Editing a nanobody against virulence associated protein C

An arginine on a helix of virulence associated protein C, from Cyanophyceae, met a cluster of acidic side chains on the starting nanobody. Beside it lay a largely hydrophobic stretch of the target, covered by the nanobody's CDR3 loop. The structures and binding effects described here, however plausible, were all computed and never measured.

The target sequence: MTYQYLLDTNILSDFIKNPQGRVFRNLARVGSDTVCTSIIVACELSFGAQKRNSPPLSDRIQSILEHITVLPLERPTHQYYGVLRCTLEQQGTPIGPMDLLIAAHALSLNLGSRLKRDKINGTVGRSAPHCPGLS

The starting nanobody: QVQLAETGGGLVQPGGARTLSCAASESSIHFLLMGWYRQAPGKPRELVAEISDDGDIEYGDSLKGRFTISRDNAANTVNLQMNNLAPEDTALYYCNAAYFPGGFVKSYWGQGTQVTVSS

Co-folded model of the target and the binder:
């Protein structure tokens, strides 16, 4: 399978809230067979469904998760996570731990984390010089 | 199973007009979005126009108000009226249609119809 995009929690949440919005239009353009998501995103959506206790929302999330490819976390995601976390802390721009795992997952697969940059995304890079305490 | 059939392409003189039409083979599908894209040789595919089922329209940046999109929801057709055509409008024009069948997006593309603008 040749994926081009790994969709994060914000993108899928926006799609759920705005089913005919910009995310829908972008998915129509690139084709749904070019996108996947992370098991971490599935975890976050499933928690949100449980927290709201709304049967219509739960059904919609389950349907989305059954139709999109959900990829497991595998090696070498842990190496990308370490480098990325150190880079962001050194830059003074930390992000939430789940967003960090999702970003590392996308980097390990060489995939884009968004379909189109029409909102602010975190900057992610592969070249971090070092992390204090790992010498 | 769903096929999009484009018609209306061909050779046209500069300054001329053309109407492209696209019909979906499956009339039972309620498409949420229909539109037109184009691709000239050696260039990326670009949006020409798209129209939602409730009439919300987006045009591509380079059209300068020369193109008008419309659709007939009952017939599952989308039309592109192109006016004041110029050589830079020469491209393969693709129909696109998308809907949302219970979970995630499905979209379809036509094979394209060629529009060639030459003197």

Residues are numbered sequentially along each chain, without an antibody scheme. That arginine was the target's Arg25, and its partners were the binder's Glu50, Asp56 and Glu58. Every edit was made to the binder, and each mutant was built from and compared with the best design so far, the incumbent.

Taken on its own, Pro101 to Leu in CDR3 was predicted to favor binding. Proline had no lasting contact, whereas leucine reached the target's His67, probably because its longer nonpolar side chain could rest against the ring. The binder's Phe104 also met His67, its Phe100 reached the target's Gln20, and its Asn96 hydrogen-bonded to the target backbone at Ala28. This mutant became the incumbent.

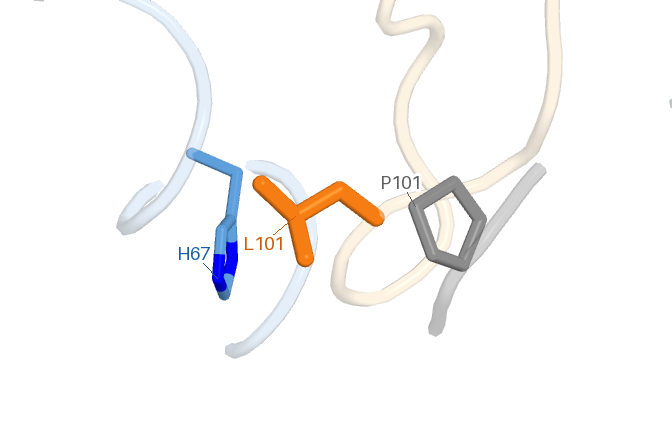
Pro101 to Leu beside the target's His67, with the old side chain gray, the new one orange and the target blue. These views use one predicted model apiece and draw its polar contacts as dashes; the text goes by what most predictions agree on, which may be fewer bonds.

For Gly102 to Arg with Phe104 to Pro, both in CDR3, the predicted binding was greatly weakened. Glycine's backbone had hydrogen-bonded to the target's Ser63, and phenylalanine had nestled among the target's Phe15, Leu27, Val35, His67 and Ile68. The mutant could not be placed reliably, so lost hydrophobic contact and a distorted loop were only possible explanations.

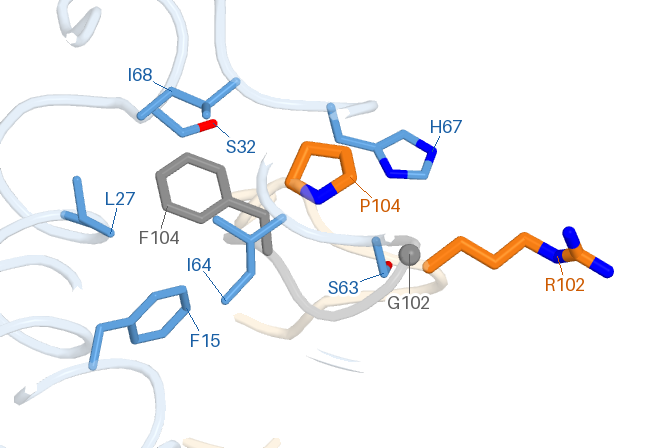
Gly102 to Arg and Phe104 to Pro, with target residues including Phe15, Leu27, Ser63 and His67.

As long as Phe100 to Pro was included, the binder was expected to underperform the incumbent. This CDR3 ring had touched the target's Phe15, Pro19, Gln20 and Phe24, while proline kept only Phe24. Proline may have been too short to span the target's phenylalanines, or too restrictive for the loop.

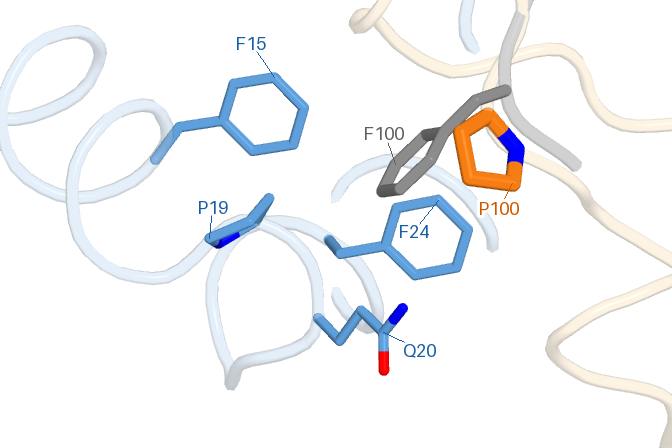
Phe100 to Pro with the target's Phe15, Pro19, Gln20 and Phe24.

By itself, Tyr99 to His in CDR3 appeared binding-neutral in the model. Neither side chain held a persistent contact with the target, which probably explained the indifference. The incumbent kept its tyrosine.

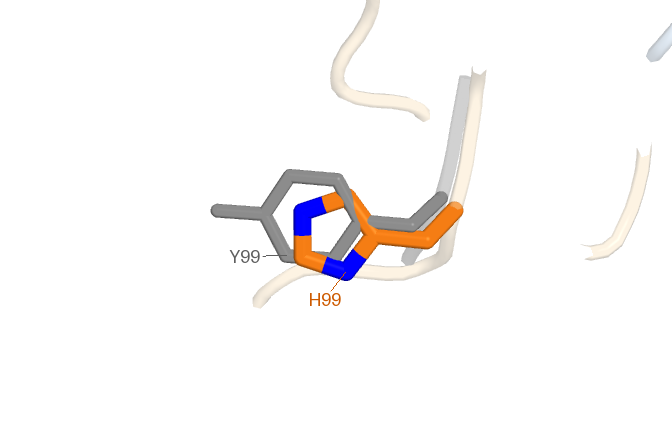
Tyr99 to His, with no target residue near enough to draw.

The call on Gly102 to Thr was weaker predicted binding. A hydrogen bond to the target's His67 replaced the backbone bond to its Ser63. The binder's Ala98, Phe100 and Leu101 lost contact with the target's Phe24, Gln20 and His67, respectively, and a new salt bridge from binder Asp61 to target Lys119 did not compensate. A branched residue in place of flexible glycine may have shifted the loop.

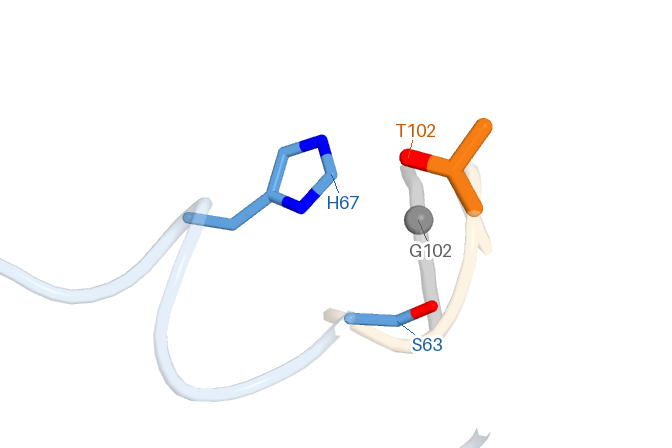
Gly102 to Thr with the target's Ser63 and His67.

With Glu58 to Leu in CDR2 and Val105 to Ile in CDR3, the binder was predicted to trail the incumbent. Uncharged leucine gave up the salt bridges to the target's Arg22 and Arg25. Isoleucine kept the target's Phe24 and Leu27 but traded Phe15 for Ala28. The binder's Ala98 also left Phe24, and its Ser107 lost a hydrogen bond to the Ala28 backbone. Lost charge pairing was a plausible cost, though neither edit was tested alone.

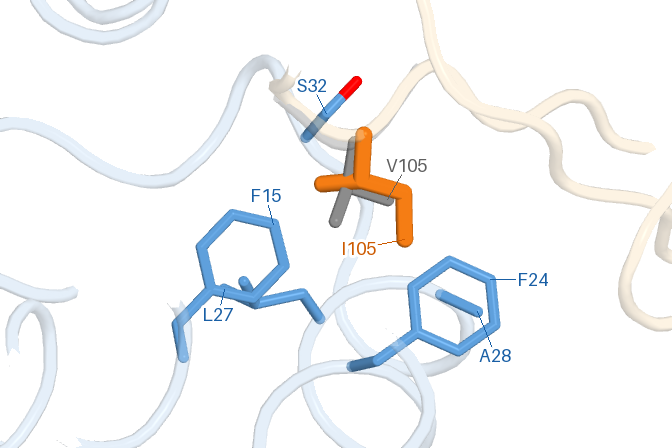
Val105 to Ile with the target's Phe15, Phe24, Leu27, Ala28 and Ser32.

Taken alone, Glu50 to Asp in CDR2 left computed binding about the same. The shorter acid still formed a salt bridge with the target's Arg25 and now also lay against it, while the binder's Asp56 added a backbone hydrogen bond to that arginine. Either acid seemed able to serve here, and the edit was not carried forward.

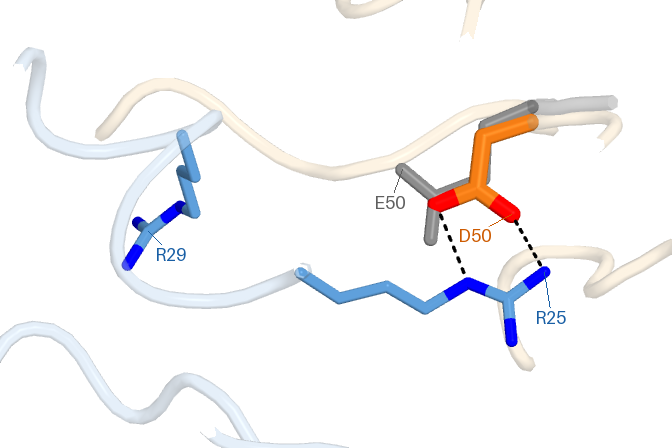
Glu50 to Asp with the target's Arg25 and Arg29.

For Glu58 to Tyr in CDR2 with Ala98 to Ile in CDR3, the prediction was much weaker binding. Glutamate had paired with the target's Arg22 and Arg25, and alanine had sat against its Phe24 and Ala28. No trustworthy arrangement of the complex emerged. Removing the charge, crowding a snug spot or both could have been responsible.

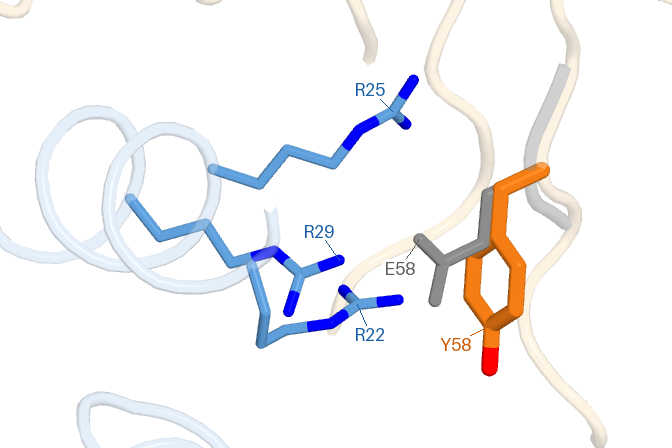
Glu58 to Tyr, laid onto the earlier design's pose, with the target's Arg22, Arg25 and Arg29.

Carrying Leu32 to Arg in CDR1 and Gly103 to His in CDR3, the binder was expected to track the incumbent closely. Arginine touched the target's Gln20 and Phe24 as leucine had, perhaps through its nonpolar stem. Glycine had only grazed the target's Phe15, Ser63 and Ile64, while histidine settled against Arg60 and Ser63. The firmer contact brought no evident net gain, and neither edit was kept.

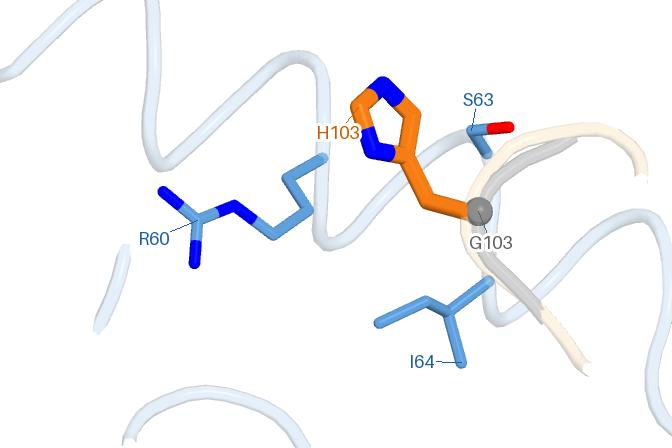
Gly103 to His with the target's Arg60, Ser63 and Ile64.

On its own, Phe104 to Tyr was predicted to disfavor binding strongly. The ring kept the target's Phe15, His67 and Ile68 and met its Ser32, but lost Leu27 and Val35. The binder's Ala98, Leu101 and Val105 also shed contacts. The added hydroxyl probably suited this hydrophobic pocket poorly, displacing the ring and its neighbors.

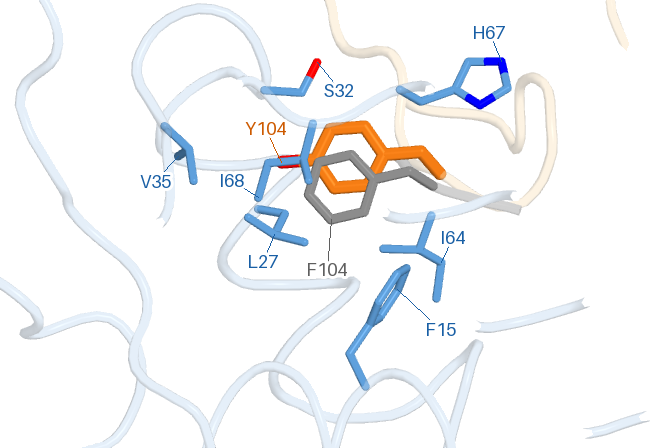
Phe104 to Tyr among target residues including Phe15, Leu27, Ser32 and Val35.

The call on Phe100 to Tyr with Leu101 to Thr was a large drop in predicted binding. Tyrosine kept the target's Phe15, Pro19 and Phe24 and hydrogen-bonded to the Pro19 backbone, but lost Gln20. The shorter, more polar threonine merely brushed the target's His67, and the binder's Ala98 parted from Phe24. Poorer packing may have outweighed the new bond, although the blame could not be assigned to either edit.

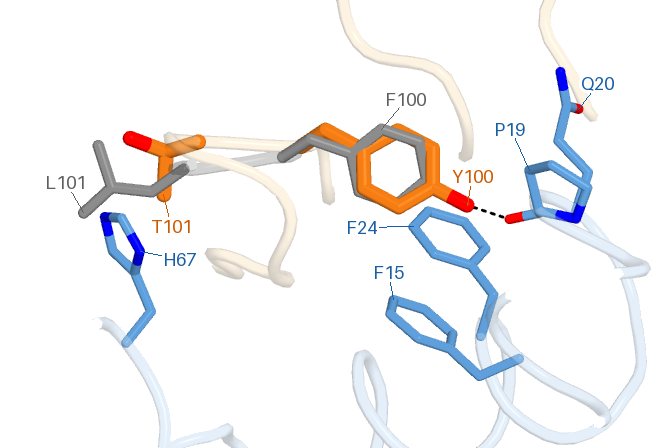
Phe100 to Tyr and Leu101 to Thr with the target's Phe15, Pro19, Gln20, Phe24 and His67.

As long as Asn96 to Ile and Phe100 to Leu were both included in CDR3, the binder was predicted to outbind the incumbent. Isoleucine replaced a hydrogen bond to the target's Ala28 backbone with nonpolar contact against that residue. Leucine held the target's Phe15 and Phe24 while releasing Pro19 and Gln20, suggesting that the aromatic partners mattered more. The binder's Ala98 lost Ala28 and its Val105 lost Phe15, so contacts did not fully explain the gain. Neither edit could be credited alone, and both passed into the new incumbent.

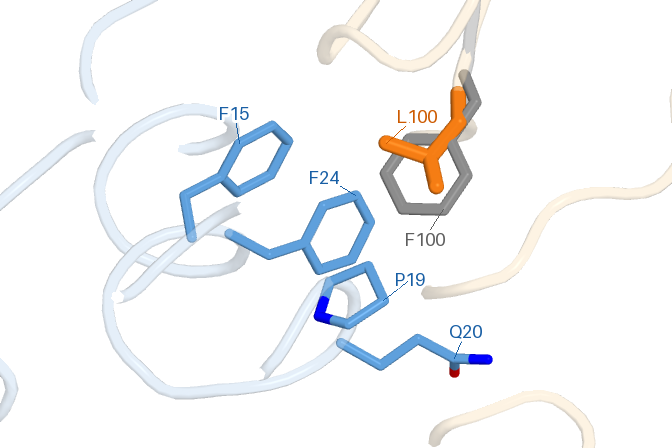
Phe100 to Leu with the target's Phe15, Pro19, Gln20 and Phe24.

Taken by itself, Phe104 to Leu appeared to disfavor binding in the model. Leucine retained the target's Ser32 and His67 but no longer reached Phe15, Leu27, Val35 or Ile68. The binder's Leu100 picked up the target's Pro19, and its Val105 regained Phe15. Hydrophobic character was apparently insufficient without the ring's size and shape.

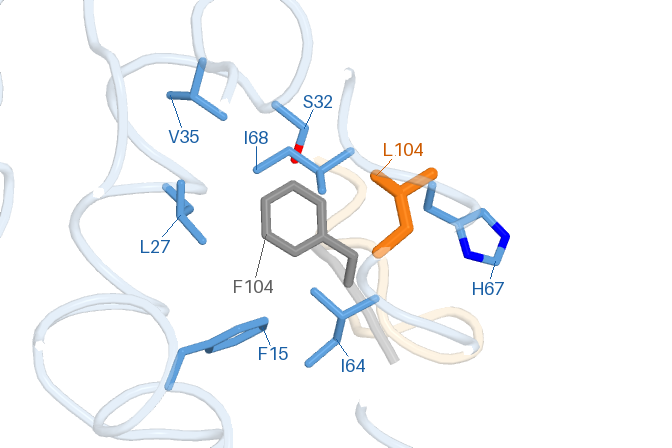
Phe104 to Leu among target residues including Phe15, Ser32, Val35 and His67.

For Phe104 to Thr, computed binding was weakened relative to the incumbent. Small, polar threonine touched only the target's His67, presumably leaving the pocket unfilled. The backbone hydrogen bond to the target's Ser63 moved from the binder's Gly102 to Gly103, while Leu100 and Val105 again gained the target's Pro19 and Phe15, respectively.

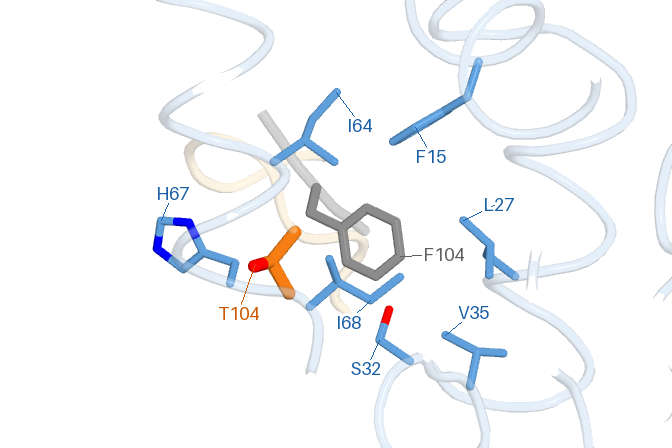
Phe104 to Thr among target residues including Phe15, Leu27, His67 and Ile68.

With Phe104 to Val and Val105 to Phe, the binder was expected to fall far behind the incumbent. Valine kept only the target's His67. The relocated ring touched the target's Phe15, Phe24, Leu27, Ala28 and Ser32, and its backbone hydrogen-bonded to Ser32, but it missed Val35 and Ile68. The binder's Leu100 lost Phe24, though its Asp53 and Gly103 gained hydrogen bonds to the target's Gln20 and Ser63, respectively. A neighboring ring seemingly could not replace one in the pocket.

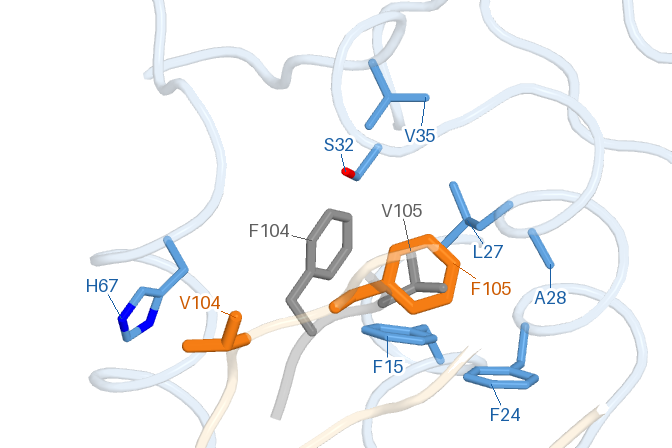
Phe104 to Val and Val105 to Phe, with target residues including Phe15, Phe24, Val35 and His67.

The best design overall carried Asn96 to Ile, Phe100 to Leu and Pro101 to Leu. It was predicted to bind far better than the starting nanobody, with a confidently modelled interface.

Its sequence: QVQLAETGGGLVQPGGARTLSCAASESSIHFLLMGWYRQAPGKPRELVAEISDDGDIEYGDSLKGRFTISRDNAANTVNLQMNNLAPEDTALYYCIAAYLLGGFVKSYWGQGTQVTVSS

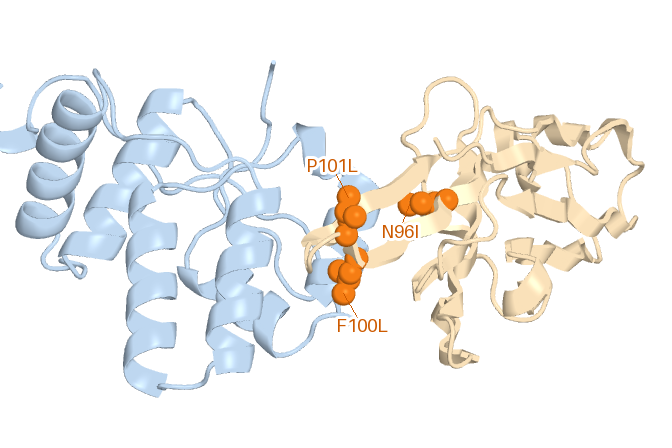
The whole final complex, with the target pale blue, the binder pale orange and the side chains that differ from the start as orange spheres.

Against this target, the predictions favored a hydrophobic CDR3 anchored by the binder's Phe104, whose ring reached the target's Phe15, Leu27, Val35 and Ile68. Around it, they favored leucine at binder position 101 against the target's His67, and the pairing of binder Ile96 and Leu100 against the target's Ala28, Phe15 and Phe24. The best design also kept its CDR2 acids facing the target's Arg22 and Arg25, with either Glu or Asp tolerated at position 50. Binder positions 32, 99 and 103 accepted the replacements tried.

The predictions argued against a smaller or hydroxyl-bearing side chain at binder position 104, proline at 100 and threonine in place of Gly102. Less certainly, because these edits came in pairs, they also argued against removing the charge at 58 or enlarging Ala98 or Val105.